Q: What are the starting sequences?

A: The target is a DUF559 domain-containing protein from Dietzia, possibly just one domain of it: MRTPRREAAFVRAIYGGEPFLVNSALAAGILTRQDLRTRFRRLHPRVYVRASAELDTAQTIRAAWLWGGPRSVICGGAAGYLAGEAYFGEELVRQEVQLWRPSWRSPPPGIAVRKWTATPEHVLWQGMAVTTPARTAIDLARHLGSDIRAVAALDSMCRSGGTDPDAIAGAAFAMAGQTGVRRVLGLLPAVDPLAESPKESELRLLMRRTDLPMFVSQVEVRDESGGLVSRLDLANRRWKVGLQYDGHEHLTRARRDADSVAMLRLASLGWEVRRVTQGLLNTPRTLTRFVHGAFEKQGWEQPGRQGRPR

The binder is a 69-residue minibinder: MPPFIKEFRNKKGHKVFVRYDPSTKTLLIYVNGVYIELEGVTLENPDDISREELRRILEEHGIDPDEIL

This is the structural model for those sequences.
């Protein structure tokens, strides 16, 4: 190992804006205490960065890991972000970076500590221990209080976070007896990696709790020439019923006009498509009647309850 | 002997996870949201289980093996 090369890289990283352990830099003689006061700022106890630096998400995670020490394992939203999870990780990191540690240490603002009883399953990411994608999914899901948010996190980790329901089940089963793990195992049948937002996951789960025909995610509807007409968030192909969450995509006249054309073309292909607002998600009984009406229009008949003895 | 975990694939295509702890004689089974715990189980081999032995154990405990395997 070449010490001068490592020192030069360390110097370049520090002056390039990477967070660092202050004692390491002082011991190496690459900055003085006056440099520290005038050119650097403290992020956490023992952790500094150049005063002018604005940290990106990965650097925020690294700063927290440096504070936690080399036995820390990055978990939660930070681990999801590093694995490629697109919907929760960055926001969760802004709130706090979660670390598994073998012993408790009172965290500064922006860091949360969870004490382990056994070393979490992990990989190395740029020299930092990070929970595996499957373990990350379990930790995210079991620490969220709502089944809807838990399934949305599982969906997202399966979509872009580098895991799948079988991998999650295997990791969870190895953790049998831990708090929240059996709940995660029970949620796995509801996971759909095709969901592209937490709102799609929520809508799917609300529909799954009804007697209505089952929906699948991200259904492409194509015209007779094979041209894409629309991609429906949820659809039932048999009855040609589609659901779209109204996600504020109508920002321009051109986009509004294109959406109107798509709706007309969907109708001409026999589809009954309903747009679902946040207000409807907040009123599940009204949502259910709204969607029920779409199925009825398409010829579906709810199974009868007649003839029951008392 | 320490617990072991073994996987099977059932005819519906789902992975079936099985964990046996010889010290407590507890057999845990998971498939597609279904979690089963069986007590008082003694395996022919304390560190392995076959599909055939698992089927027999399920039947002895009143569980339809076709629901699992």
């Amino acid at each position: 190992m070449r010490t001068p090369r490592r020192e030069a890289a360390f110097v370049r990283a520090i002056y390039g804006g990477e967070p660092f352990l202050v004692n390491s830099a002082l011991a190496a003689g690459i900055l003085t205490r006056q440099d520290l006061r005038t050119r650097f700022r403290r992020l956490h106890p023992r952790v500094y960065v150049r005063a002018s630096a604005e940290l990106d998400t990965a650097q925020t995670i690294r700063a927290a890991w440096l504070w936690g020490g080399p036995r820390s394992v990055i978990c939660g939203g930070a681990a999801g972000y590093l694995a490629g999870e697109a919907y929760f990780g960055e926001e969760l990191v802004r709130q706090e970076v979660q670390l598994w540690r073998p012993s408790w240490r009172s965290p500064p603002p922006g860091i949360a500590v969870r004490k382990w009883t056994a070393t979490p399953e992990h990989v190395l990411w740029q020299g930092m221990a990070v929970t595996t994608p499957a373990r990350t999914a379990i930790d995210l899901a079991r620490h969220l209080g709502s089944d809807i948010r838990a399934v949305a996190a599982l969906d997202s980790m399966c979509r872009s976070g580098g895991t799948d329901p079988d991998a999650i089940a295997g990791a969870a089963f190895a953790m049998a007896g831990q708090t929240g793990v059996r709940r995660v195992l029970g949620l796995l049948p509801a996971v759909d990696p095709l969901a592209e937002s937490p709102k799609e996951s929520e809508l799917r789960l609300l529909m799954r709790r009804t007697d209505l025909p089952m929906f699948v995610s991200q259904v492409e509807v194509r015209d007779e020439s094979g041209g894409l007409v629309s991609r429906l968030d949820l659809a039932n192909r048999r009855w040609k019923v589609g659901l779209q969450y109204d996600g504020h995509e109508h920002l321009t006249r051109a986009r509004r006009d294109a959406d109107s054309v798509a709706m007309l073309r969907l109708a001409s292909l026999g589809w009954e498509v309903r747009r679902v607002t946040q207000g409807l998600l907040n009123t599940p009984r009204t949502l259910t009647r709204f969607v029920h009406g779409a199925f009825e229009k398409q010829g579906w008949e709810q199974p009868g309850r007649q003839g029951r003895p008392r | 002997m320490p617990p072991f975990i073994k996987e099977f694939r059932n005819k519906k295509g789902h992975k079936v996870f099985v964990r046996y702890d010889p010290s407590t004689k507890t057999l845990l089974i998971y498939v597609n949201g279904v979690y089963i715990e069986l007590e008082g189980v003694t395996l022919e081999n304390p560190d392995d289980i076959s599909r055939e032995e698992l089927r027999r154990i399920l039947e002895e405990h009143g569980i339809d093996p076709d629901e699992i395997l």

Q: Where do they meet?

A: On a mostly helical stretch of the target, from P165 to P189. Residues numbered above 69 are always the target's. The binder's strands place F17, R19, L28, Y30 and Y35 around the target's F173, and Y30 also hydrogen-bonds to the backbone of L185. I5 touches A174, while K15 lies against D166 and R9 forms a salt bridge with it. All structures and effects on binding here are computed, not measured.

Q: What happens with F17→W, R19→S, I29→V and Y30→I?

A: This variant ranks far lower than the starting design, our baseline. F17, R19 and Y30 all lie against F173, which I29 only grazes. Isoleucine lacks both the ring and the hydroxyl of Y30, so it may cover the site poorly, but the variant cannot be placed reliably and no single mutation can be blamed.

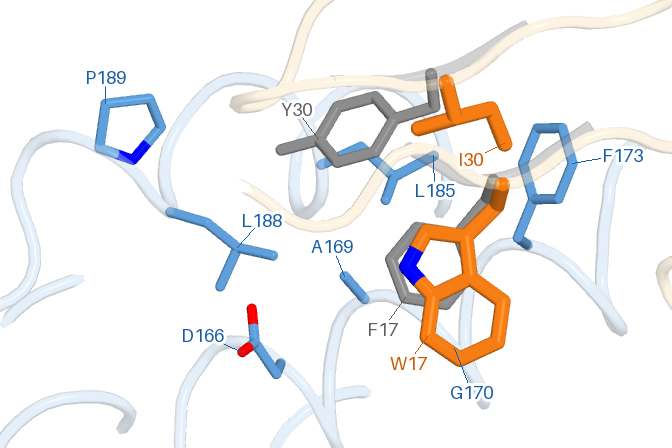
F17→W and Y30→I overlaid on the baseline pose near A169, F173 and L185, with old side chains gray, new ones orange and target residues blue. Here and below, any dashes link polar atoms that lie close in one sampled model; a bond that most other predictions lack is treated as absent in the text.

Q: And R9→H, F17→W, N32→W and G33→H?

A: It ranks about level, so the baseline stays. H9 gives up the D166 salt bridge, while W17 keeps the phenylalanine's contacts and adds D166. In the loop, W32 makes no lasting contact and H33 brushes P189, V191 and R208. The binder shifts: R19 gains A176 and a hydrogen bond to the F173 backbone, and L28 reaches R182, but K15 leaves D166 and Y30 leaves L185. Gains and losses may cancel.

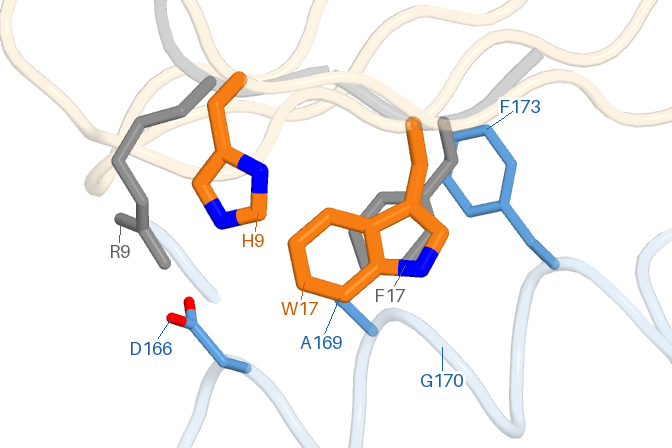
F17→W and R9→H with the target's D166, A169, G170 and F173.

Q: What about N32→W with G33→V?

A: The ranking falls far lower, with no dependable placement. Both original loop residues skim P189, and G33 also skims L185 and G186. Since W32 was tolerated alongside H33, suspicion falls on valine, whose branched side chain may suit this loop poorly. The other mutations differ too, so that remains an inference.

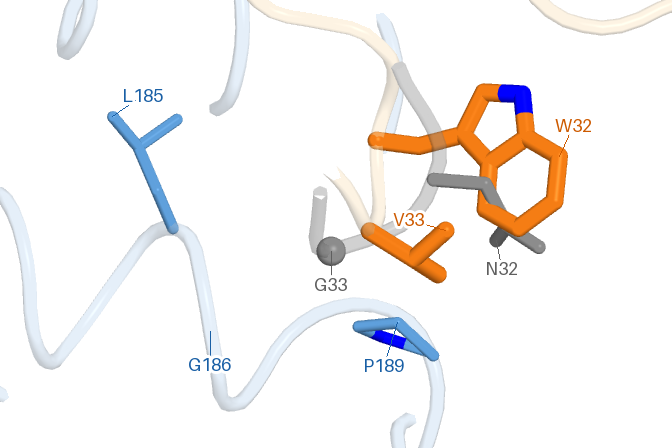
N32→W and G33→V overlaid on the baseline pose by L185, G186 and P189.

Q: How do K15→L, F17→W, L28→F and N32→T fare?

A: They rank far lower, and the complex is uncertain. Leucine removes the positive charge of K15 beside the acidic D166, and threonine alters the loop near P189. Enlarging both F17 and L28 might crowd F173, which they both touch.

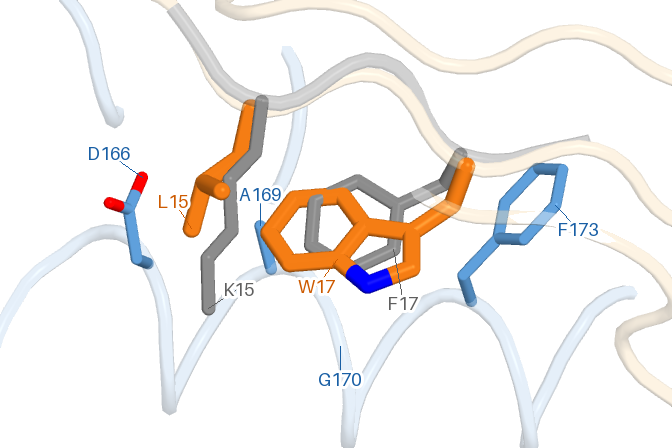
F17→W and K15→L overlaid on the baseline pose beside D166, G170 and F173.

Q: And F17→W, V18→P, L28→V and Y30→E?

A: This variant lands far lower, without a trustworthy pose. V18 hardly meets F173, but proline can disrupt a strand's hydrogen bonding. Valine shortens the reach of L28 toward F173, and glutamate puts a charge where Y30 covered the nonpolar A169, F173 and L185. Any of these could contribute.

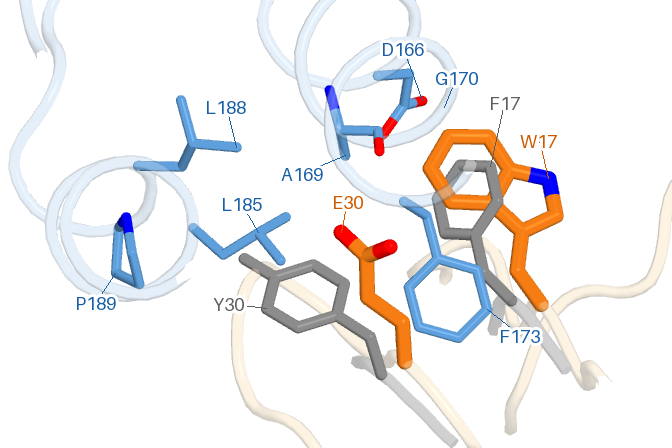
Y30→E and F17→W overlaid on the baseline pose near A169, F173 and L185.

Q: What comes of R9→M, L28→F, Y30→F and N32→L?

A: A far lower rank, and no reliable arrangement. Methionine cannot form the D166 salt bridge, though the H9 variant lost it and held level. F30 lacks the hydroxyl for bonding to the L185 backbone, F28 adds bulk by F173, and L32 makes the loop greasier. Their effects cannot be separated.

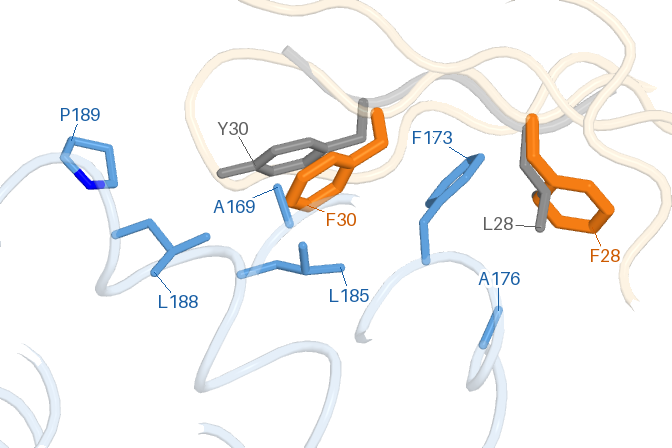
Y30→F and L28→F overlaid on the baseline pose around F173 and L185.

Q: What about R19→L and D47→T?

A: The pair ranks far higher and becomes the baseline. Loop position 47 stays away from the target, so L19 is the likelier cause, although it is not tested alone. Like arginine it touches F173, but a compact nonpolar side chain plausibly suits that ring better than a long charged one.

Elsewhere, F17 gains D166, Y30 gains L188 and Y35 gains G186. R9 and K15 lose their hold on D166, and I5 leaves A174. In this baseline, I5 rests against F173, and the binder's E37 and E39 both form salt bridges with R182.

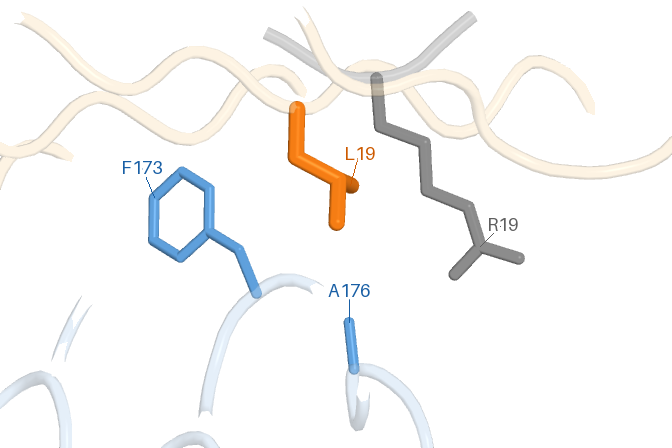
R19→L with the target's F173 and A176.

Q: How does it respond to I5→Y, V34→R, E44→K and P46→K?

A: The variant ranks lower. Y5 touches F173 just as isoleucine did, R34 newly grazes P189, and positions 44 and 46 remain off the interface. The E39 salt bridge disappears. The added positive charge may be unhelpful near R182, but the contacts leave the cause open.

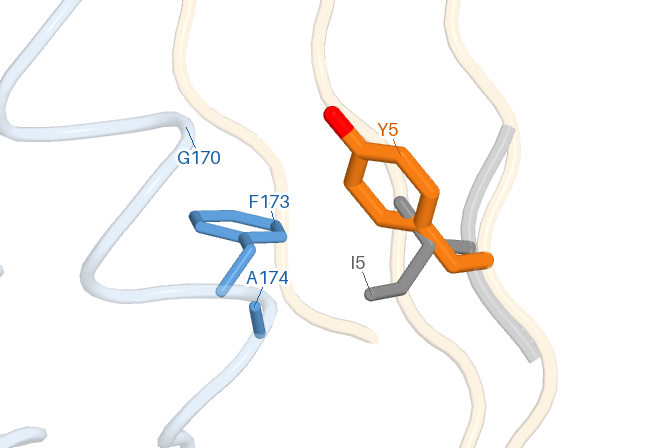
I5→Y beside the target's G170, F173 and A174.

Q: And T26→Y with E37→D?

A: These rank far lower. T26 only brushed R182, whereas Y26 lies against it, and D37 keeps the salt bridge. The contacts do not explain such a large drop. A bulky ring or a shorter acid might worsen the fit around the arginine.

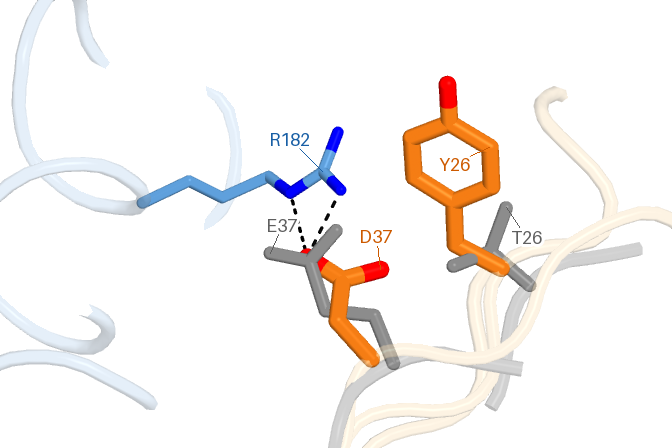
E37→D and T26→Y around the target's R182.

Q: What do I5→W and F17→Y do?

A: They leave the design ranked lower. W5 keeps F173 and adds A174. Y17 still covers A169, G170 and F173, and now hydrogen-bonds to the D166 backbone. L19 gains A176, while E39 loses R182. Extra contacts evidently do not guarantee better predicted binding, perhaps because larger rings fit less comfortably here.

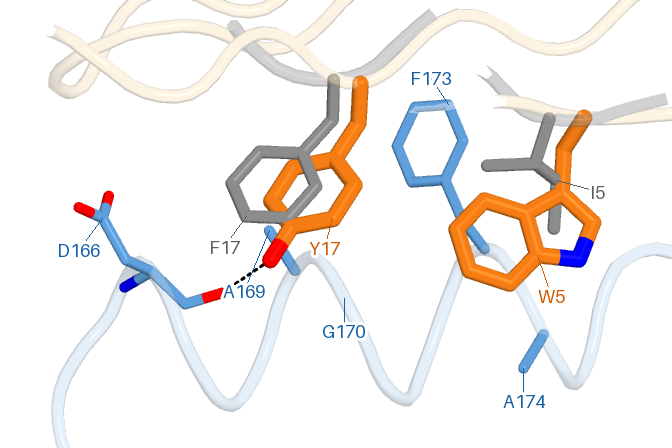
F17→Y and I5→W with D166, G170, F173 and A174.

Q: What about I5→Y, Y30→I, Y35→F and E37→L?

A: The result ranks far lower, and its position on the target is unresolved. Y5 adds bulk by F173, I30 removes the ring covering A169, F173 and L188, and F35 drops a hydroxyl near L185, G186 and P189. L37 cannot form a salt bridge with R182. Losing that ring and that acid seems costly, though neither loss is isolated.

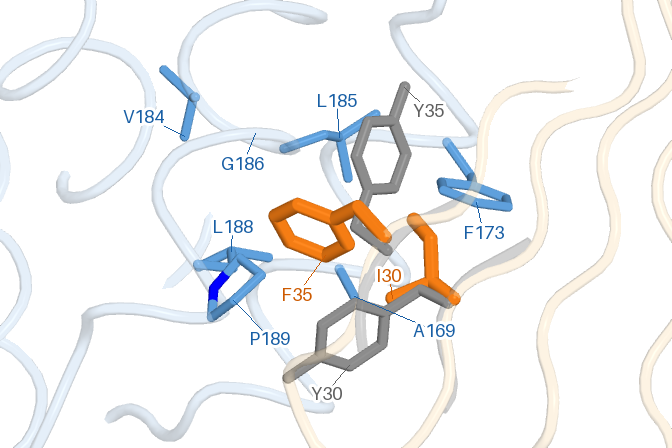
Y35→F and Y30→I overlaid on the baseline pose near F173, L185, L188 and P189.

Q: And V18→A with E39→L?

A: That pair comes out lower. Alanine grazes F173 as valine did, while L39 loses the R182 salt bridge and finds no replacement. The lost charge could matter, but alanine is also a poorer strand former and may loosen the fold.

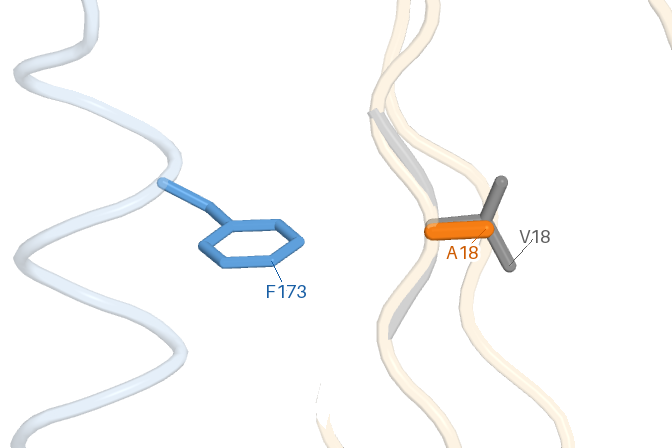
V18→A near the target's F173.

Q: How about F17→H, T26→S, E37→A and E39→M?

A: It ranks far lower, with no credible placement. Histidine puts a smaller, polar ring where F17 covered A169, G170 and F173. Serine trims a residue that hardly reached R182, and A37 and M39 remove both acids paired with that arginine. Two parts of the interface probably suffer at once.

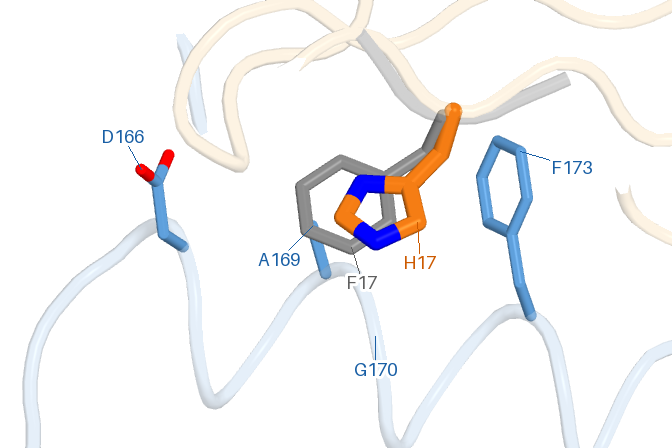
F17→H overlaid on the baseline pose by D166, A169, G170 and F173.

Q: What happens with M1→P, K15→P, T26→E and Y30→W?

A: This variant ranks higher and becomes the baseline. W30 keeps A169, F173 and L188, extends to P165 and P189, and hydrogen-bonds to D166. Its broad ring seems well matched to this nonpolar patch, and its NH can donate a hydrogen bond. E26 turns a faint touch of R182 into a salt bridge, while E39 loses its own. P15 sits against D166, which lysine only grazed, and position 1 stays clear of the target. Y35 gains F173 and F17 lets go of D166. W30 and E26 are plausible contributors, but neither is tested alone.

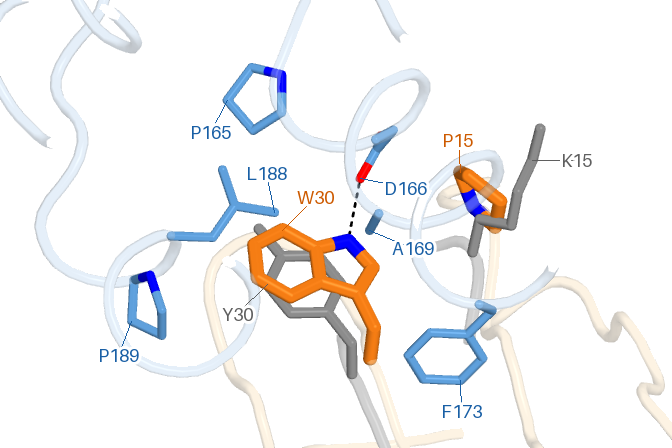
Y30→W and K15→P with P165, D166, A169, F173, L188 and P189.

Q: Which design is best overall?

A: That one, which ranks far higher than the start and has a confidently predicted interface. It carries M1→P, K15→P, R19→L, T26→E, Y30→W and D47→T: PPPFIKEFRNKKGHPVFVLYDPSTKELLIWVNGVYIELEGVTLENPTDISREELRRILEEHGIDPDEIL

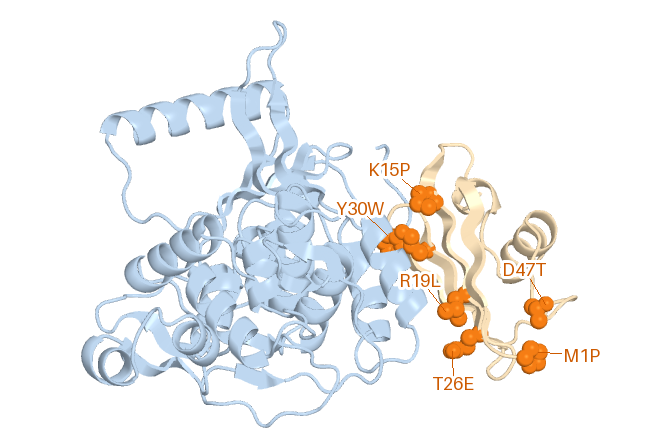
The final complex, with the target pale blue, the binder pale orange and side chains that differ from the start as orange spheres.

Q: What does this target want from a binder?

A: The predictions favor a nonpolar cradle for the target's F173, built from the binder's I5, F17, L19, L28, W30 and Y35. They favor leucine over arginine at 19, phenylalanine at 17 across A169 and G170, and a large aromatic at 30 reaching L188 and P189, with Y35 covering L185 and G186. They also favor glutamates facing R182, here at 26 and 37. The E39 bridge can go when E26 supplies one, and a salt bridge to D166 appears dispensable.

As for what to avoid, the evidence comes from combined mutations. Variants rank lower when they put large rings at 5, replace L28, remove the ring at 30, change E37 or put valine at 33.